Side-chain changes in an antibody Fv directed at a Nocardioides sigma factor

Target, an ECF-subfamily RNA polymerase sigma-70 factor from Nocardioides (possibly a single domain): MSPAVDESHVALVEALRQLPEAQRRALVLHHIADLSVHAVAAEVGVPEGTIKARLSRGRTALAVLLADPDDRPRGGLQEGASHA

Starting antibody Fv: VH: QVQLQQSDAELVKPGASVKISCKASGYTFTDDDMHWAKQKPEQGLEWIGYILPDLGFTKYNEKFKGKATLTADKSSSTAYMQLNSLTSEDSAVYFCKREDNRHWGQGTTLTVSS VL: DIQMTQSPASLSVSVGETVTITCRASENIRGFLAWYQQKQGKSPQLLVYAANKLNDGVPSRFSGSGSGTQYSLKINSLQSEDFGSYYCQHDLTRPLTFGGGTRLEIK

A model of the two together, with the target as the first chain:
Amino acid sequence: MSPAVDESHVALVEALRQLPEAQRRALVLHHIADLSVHAVAAEVGVPEGTIKARLSRGRTALAVLLADPDDRPRGGLQEGASHA
Amino acid sequence: QVQLQQSDAELVKPGASVKISCKASGYTFTDDDMHWAKQKPEQGLEWIGYILPDLGFTKYNEKFKGKATLTADKSSSTAYMQLNSLTSEDSAVYFCKREDNRHWGQGTTLTVSS
Amino acid sequence: DIQMTQSPASLSVSVGETVTITCRASENIRGFLAWYQQKQGKSPQLLVYAANKLNDGVPSRFSGSGSGTQYSLKINSLQSEDFGSYYCQHDLTRPLTFGGGTRLEIK
């Protein structure tokens, strides 16, 4: 039983929703549904290199979105660009 | 040239803990999941779990929850596995490996002896 | 969890012979299967991925086949450097699991 899990779960889901659909899908299939990179590539219908790139970009974007807001300059998160 | 260099063999007593390292070079450490596996002499390999180095996210084989703790240090491109409450059943060779299955560390032999 | 059953556990053969090692998965793994060779004291080396694709640098005398739950590794015209242990591994989902291994001995 862990109440803190609900809060971090919500933050992760919200961060995932902000990603481009291709990156979100790759992350969900690989890290949540536990499919190997090979299996994700087959499921999505793209080369493995494309999946690895989507995972890399998606993980970088998640790292930014999940970072402590107090550690970021307020002007550095523009309304339209801060979520890319 | 990709290389995964693991720490030296360990000889430890039952009840102790050990931390095995896996230093990555020749690729961007945060691009791939890092996996760990256990191999007892003349037996098959068992998957322990993986860590996502850039986020610190981990997943474990249920058999190793509570036994193994995976961490990573992005600044040194090094993954770590800590094994706790060691018994003779933990004596094995431990490997790190990349998600791609092509690159494995050289193995770290752990001997737990009374 | 997906269980991998590998046979035989050991095999003693002569140089020049053809060897087949088999691996059965407890559920359909859709061809997401790897084969490794491991020399004593060394790490596993990838031979085959995706059931039938040869890893770069692996001699063409090695081949993989199979689908669904049944897979095989074949070594044609066995060479003396082929002795060692062989493992299958499914690569569909986590947890990853390995076959019990086959020790190949050269007479």

The target site comprises helical residues around His30 and His31, a loop from Asp34 to Ser36, and helical stretches from Val37 to Ala42 and Lys52 to Leu66, with Leu12 alongside. Antibody residues are labelled heavy or light and numbered sequentially along each chain. All structures and binding outcomes are computed predictions, not laboratory measurements. Each candidate is made from and compared with the current lead, initially the starting Fv.

Light R94S shortens a CDR-L3 arginine that hydrogen-bonds to the backbone of target His30 and lies against Asp34. The model rates this candidate less likely to bind. Serine keeps the Asp34 contacts but loses His30, and several heavy-chain hydrogen bonds also disappear. It may be too small to fill this part of the interface.

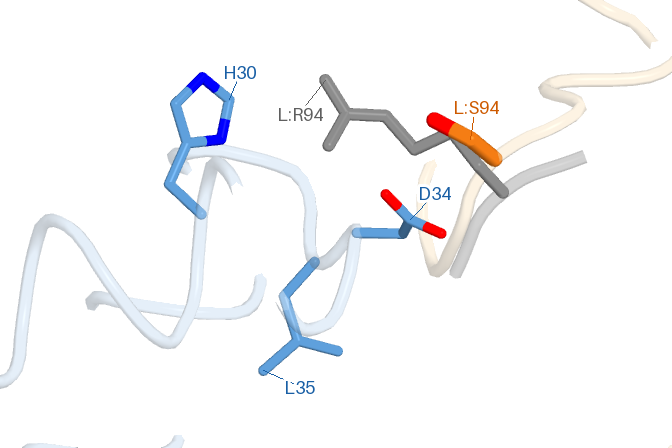
Light R94S beside target His30, Asp34 and Leu35, with the old side chain gray, the new one orange and target residues blue. Only one of the repeated predictions is pictured each time, with dashes for its possible hydrogen bonds; the description keeps to bonds found in a majority of the models.

Heavy L52I alters a CDR-H2 leucine that rests on target His31 and Arg59. By the model, binding becomes more likely, and this candidate becomes the current lead. Isoleucine touches the same residues, while heavy Asp33 gains a salt bridge to Arg59. Near target Lys52, both a salt bridge from heavy Asp32 and an unfavorable approach by heavy Arg98 disappear. Branching closer to the backbone may seat the neighboring residues better.

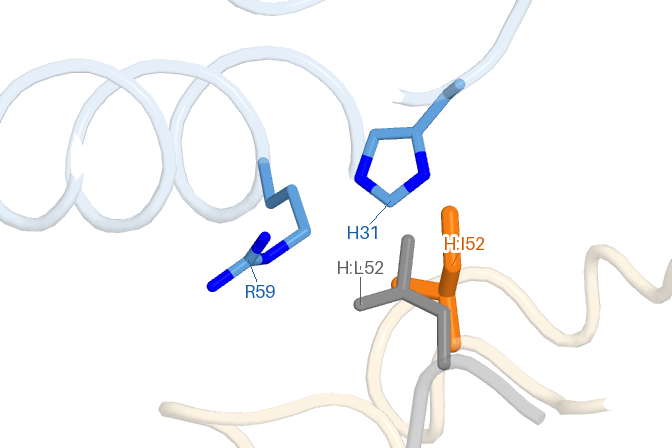
Heavy L52I with target His31 and Arg59.

Heavy I52F puts an aromatic ring in place of that isoleucine, against target His31 and Arg59. The candidate is less likely to bind, according to the model. Phenylalanine retains only Arg59, and heavy Leu55 comes away from target Leu62, suggesting that the ring fits poorly here.

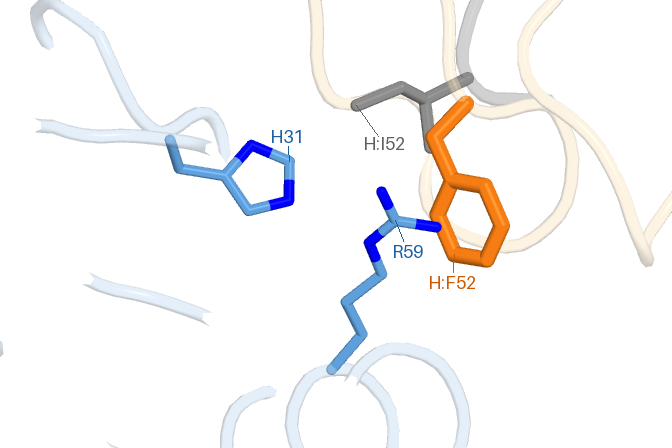
Heavy I52F with target His31 and Arg59.

Heavy Y50T replaces a CDR-H2 tyrosine that both covers and hydrogen-bonds to target His31. The predicted likelihood of binding falls. Threonine makes no lasting contact, and the bridge from heavy Asp33 to target Arg59 is lost. Although threonine also has a hydroxyl, it is probably too short to reach the histidine.

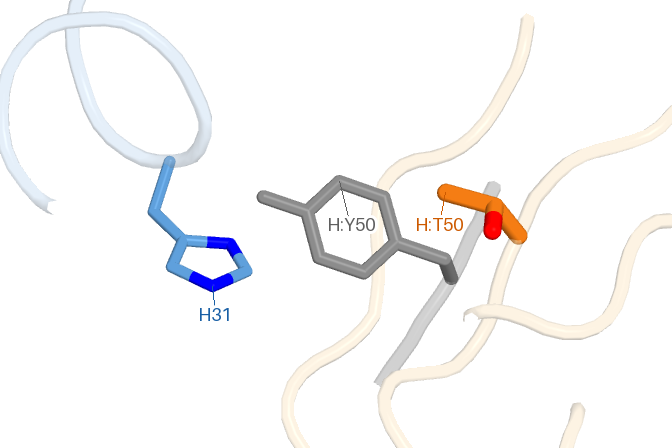
Heavy Y50T with target His31.

Heavy I52Y/D54W enlarges the isoleucine on target His31 and Arg59 and an aspartate lying against Ala63. The model finds the pair much less likely to bind. Tyrosine trades His31 for a hydrogen bond to target Ser56, and tryptophan only grazes Thr60. The rings may crowd CDR-H2, though their effects cannot be separated.

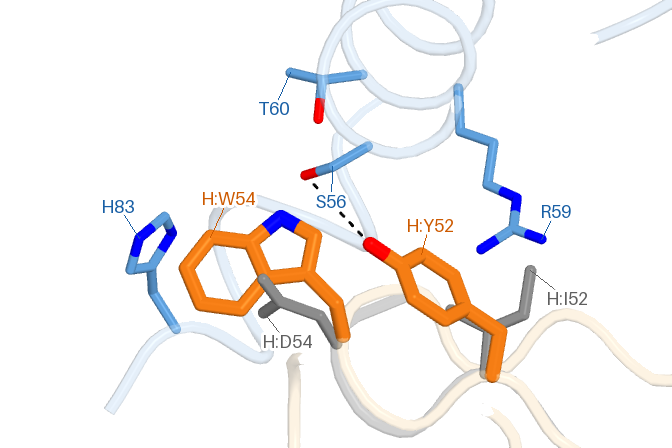
Heavy I52Y/D54W with target Ser56, Arg59, Thr60 and His83, the old binder laid onto the new pose.

Light F32L/T93H changes a CDR-L1 phenylalanine on target His38 and Ala39 and a CDR-L3 threonine on Leu35. Binding is about as likely as before in the model, so the current lead stays. Both replacements keep the same partners, which suggests that these surface contacts tolerate different shapes.

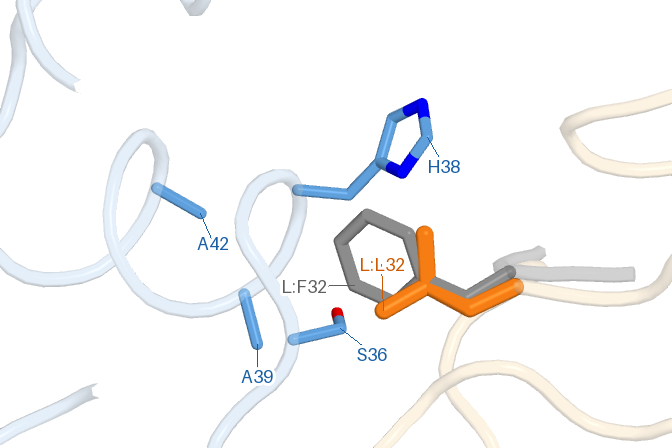
Light F32L with target Ser36, His38, Ala39 and Ala42.

Heavy D33G/I52F removes the CDR-H1 aspartate paired with target Arg59 and replaces the isoleucine on His31 and Arg59. This candidate is predicted to be less likely to bind. The pose shifts: glycine has no steady partner, phenylalanine reaches target His30 as well, and heavy Tyr50 leaves His31. Since I52F is unfavorable alone, the glycine's share is unclear.

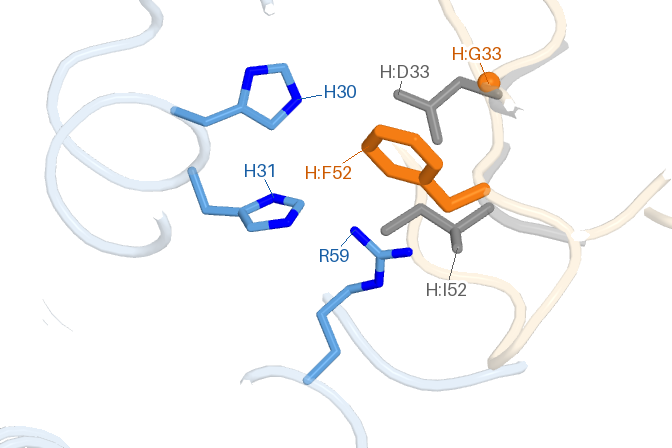
Heavy D33G/I52F with target His30, His31 and Arg59, the old binder laid onto the new pose.

Light R94K exchanges the arginine contacting target His30 and Asp34 for another long, positive residue. The model sees essentially no difference, and the change is not kept. Lysine holds Asp34 without hydrogen-bonding to His30. Those bonds therefore seem dispensable, and serine's shortcoming is more plausibly its size.

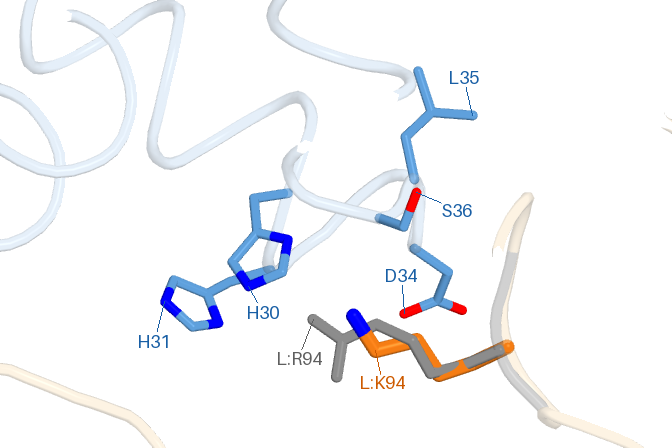
Light R94K with target His30, His31, Asp34, Leu35 and Ser36.

Heavy D54Q/L55F alters the aspartate on target Ala63 and the adjacent leucine on Leu62 and Ala63. Binding is less likely by the model. Both new residues touch target Arg59, but heavy Asp33 loses its bridge to that arginine and heavy Tyr50 loses His31. The added packing apparently comes at the expense of more useful contacts.

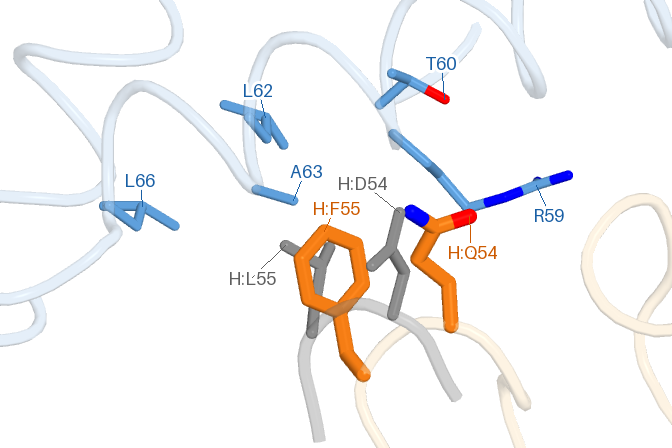
Heavy D54Q/L55F with target Arg59, Thr60, Leu62, Ala63 and Leu66.

Heavy F57L/light R30K changes a phenylalanine with no stable target contact and an arginine that just brushes target Ala42. The model judges the candidate less likely to bind. Neither replacement engages the target, and heavy Tyr50 stops packing on His31. The direct contacts of the changed residues do not explain the result.

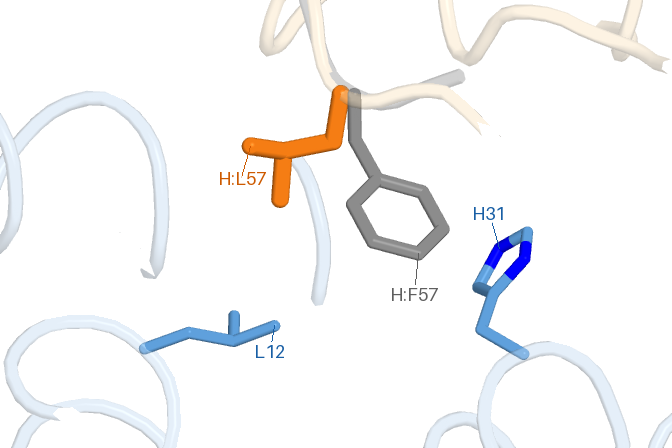
Heavy F57L with target Leu12 and His31.

Heavy D33N neutralizes the aspartate bridged to target Arg59 while preserving its size. The modelled chance of binding drops sharply. Asparagine hydrogen-bonds to target His30 instead, and heavy Tyr50 again loses its packing on His31. The negative charge probably matters, although the glycine-containing candidate also lacks it and suffers less, perhaps because its pose shifts.

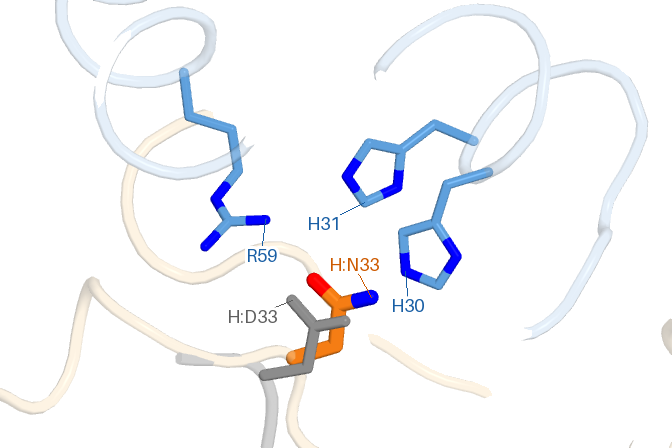
Heavy D33N with target His30, His31 and Arg59.

Heavy K59T/light F32Y replaces a CDR-H2 lysine that pairs with target Asp34 and bonds to the backbone of His31 and Ile32, together with the phenylalanine on His38 and Ala39. By the model, this candidate is far less likely to bind. Threonine loses all the lysine's contacts. Tyrosine adds target Ala42, but light Asp91 loses its hydrogen bond to His38. The missing lysine is a plausible cause, though neither change is tested alone.

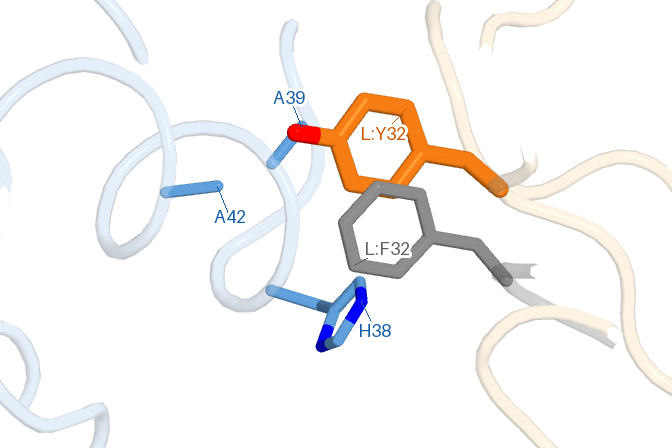
Light F32Y with target His38, Ala39 and Ala42.

Heavy D54M/light T93S changes the aspartate on target Ala63 and the threonine on Leu35. The model makes this candidate more likely to bind, and both changes pass into the current lead. Methionine lies across target Arg59, Thr60 and Ala63, while serine keeps Leu35. A flexible, nonpolar chain may suit this helix face better than a carboxylate, but the gain belongs to the pair.

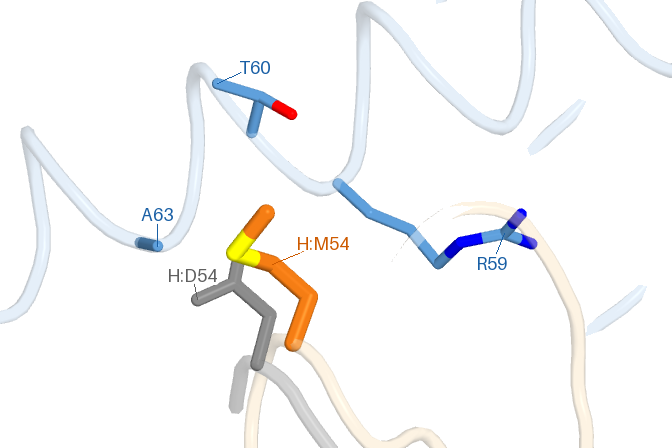
Heavy D54M with target Arg59, Thr60 and Ala63.

Heavy D31Q/light R94Y alters a CDR-H1 aspartate that hydrogen-bonds to target Ser56 and, through its backbone, to Arg59, along with the arginine on His30 and Asp34. The predicted likelihood of binding holds level, and the current lead is retained. Glutamine keeps only the backbone bond. Tyrosine lies against target His30, Asp34 and Ser36, consistent with size mattering more than charge at light 94.

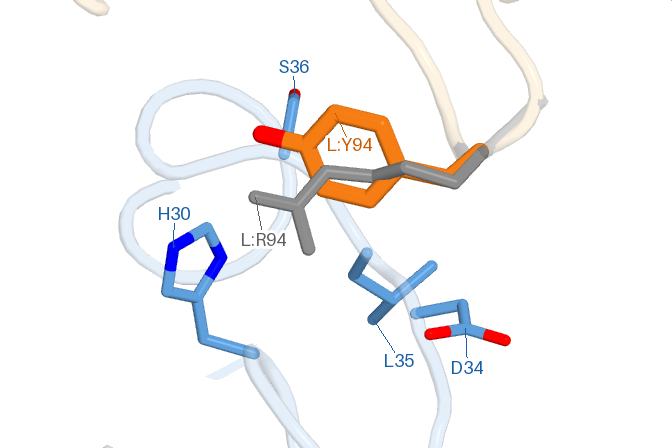
Light R94Y with target His30, Asp34, Leu35 and Ser36.

Heavy I52W/light L92Y replaces the isoleucine on target His31 and Arg59 and a CDR-L3 leucine whose backbone bonds to Ser36. Binding becomes much less likely in the model. Tryptophan adds target Leu27 and Leu62, and tyrosine adds Leu35 and Ala39. However, heavy Met54, Leu55 and Phe57 lose their respective contacts with target Thr60, Arg59 and Leu66, so the extra bulk may displace CDR-H2.

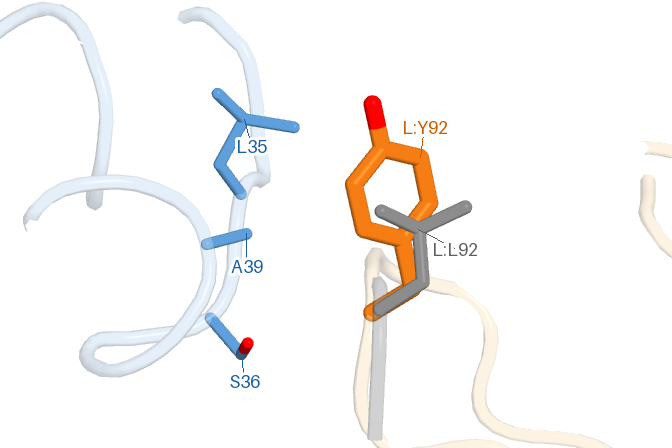
Light L92Y with target Leu35, Ser36 and Ala39.

Heavy E99I replaces a CDR-H3 glutamate that rests on target Val37 and hydrogen-bonds to its backbone. The model predicts that this candidate is less likely to bind. Isoleucine only skims target His30 and Val37, and its side chain cannot accept a hydrogen bond, which probably accounts for the decline.

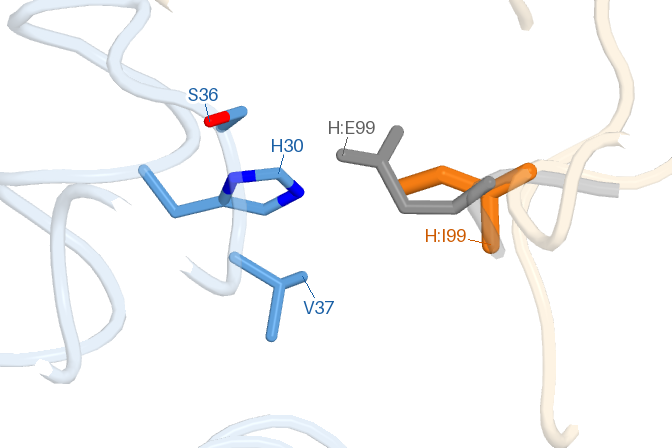
Heavy E99I with target His30, Ser36 and Val37.

Light D91S/L92Y changes an aspartate that packs against and hydrogen-bonds to target His38, plus the neighboring leucine; both bond to Ser36 through their backbones. The pair is far less likely to bind, by the model. The Ser36 bonds survive and tyrosine reaches target Leu35 and Ala39, but serine loses His38. That loss may contribute, as may the tyrosine, since both candidates containing it fare much worse.

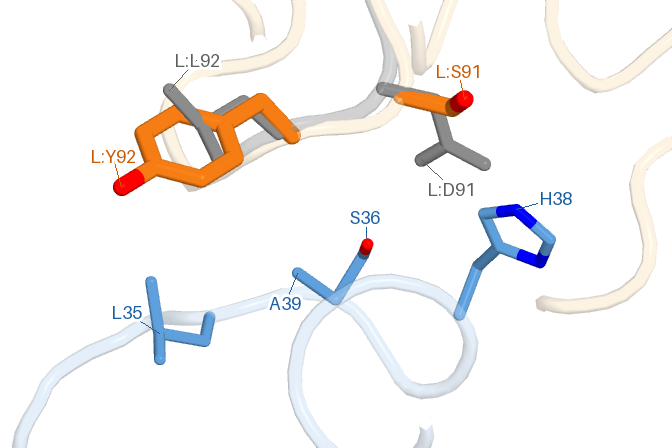
Light D91S/L92Y with target Leu35, Ser36, His38 and Ala39.

The best design carries heavy L52I/D54M and light T93S. The model is confident in its interface and rates it far more likely to bind than the starting Fv.

Final antibody Fv: VH: QVQLQQSDAELVKPGASVKISCKASGYTFTDDDMHWAKQKPEQGLEWIGYIIPMLGFTKYNEKFKGKATLTADKSSSTAYMQLNSLTSEDSAVYFCKREDNRHWGQGTTLTVSS VL: DIQMTQSPASLSVSVGETVTITCRASENIRGFLAWYQQKQGKSPQLLVYAANKLNDGVPSRFSGSGSGTQYSLKINSLQSEDFGSYYCQHDLSRPLTFGGGTRLEIK

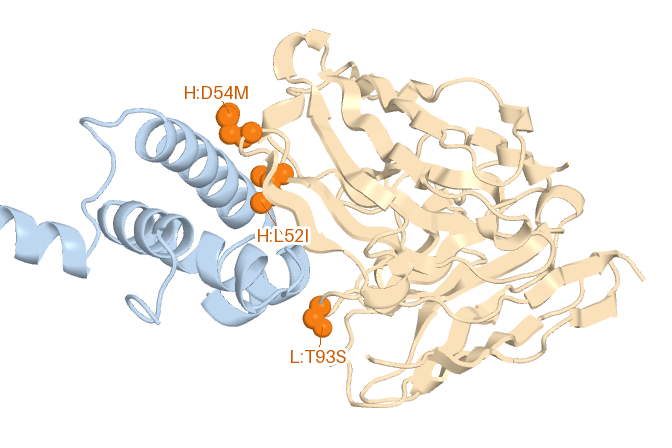
The whole final complex, with the target pale blue, the binder pale orange and side chains that differ from the start as orange spheres.

The predictions favor a binder that surrounds target His31 and Arg59 with an acidic residue at heavy 33, tyrosine at heavy 50 and a compact, branched isoleucine at heavy 52. Methionine and leucine at heavy 54 and 55 cover the adjoining helix. Heavy Lys59 pairs with target Asp34, heavy Glu99 bonds to the Val37 backbone, and light Asp91 engages His38, although the lysine and aspartate are changed only in combinations. The CDR-L3 backbone follows the target's Asp34 to Ser36 loop, where light 94 appears to need a long or large side chain, and light 32 and 93 allow some variety.

The predictions disfavor aromatic rings at heavy 52, neutral residues at heavy 33, short residues at heavy 50 or light 94, and isoleucine at heavy 99. With less certainty, they also disfavor tyrosine at light 92. Extra packing appears useful only when the existing contacts around target His31 and Arg59 stay in place.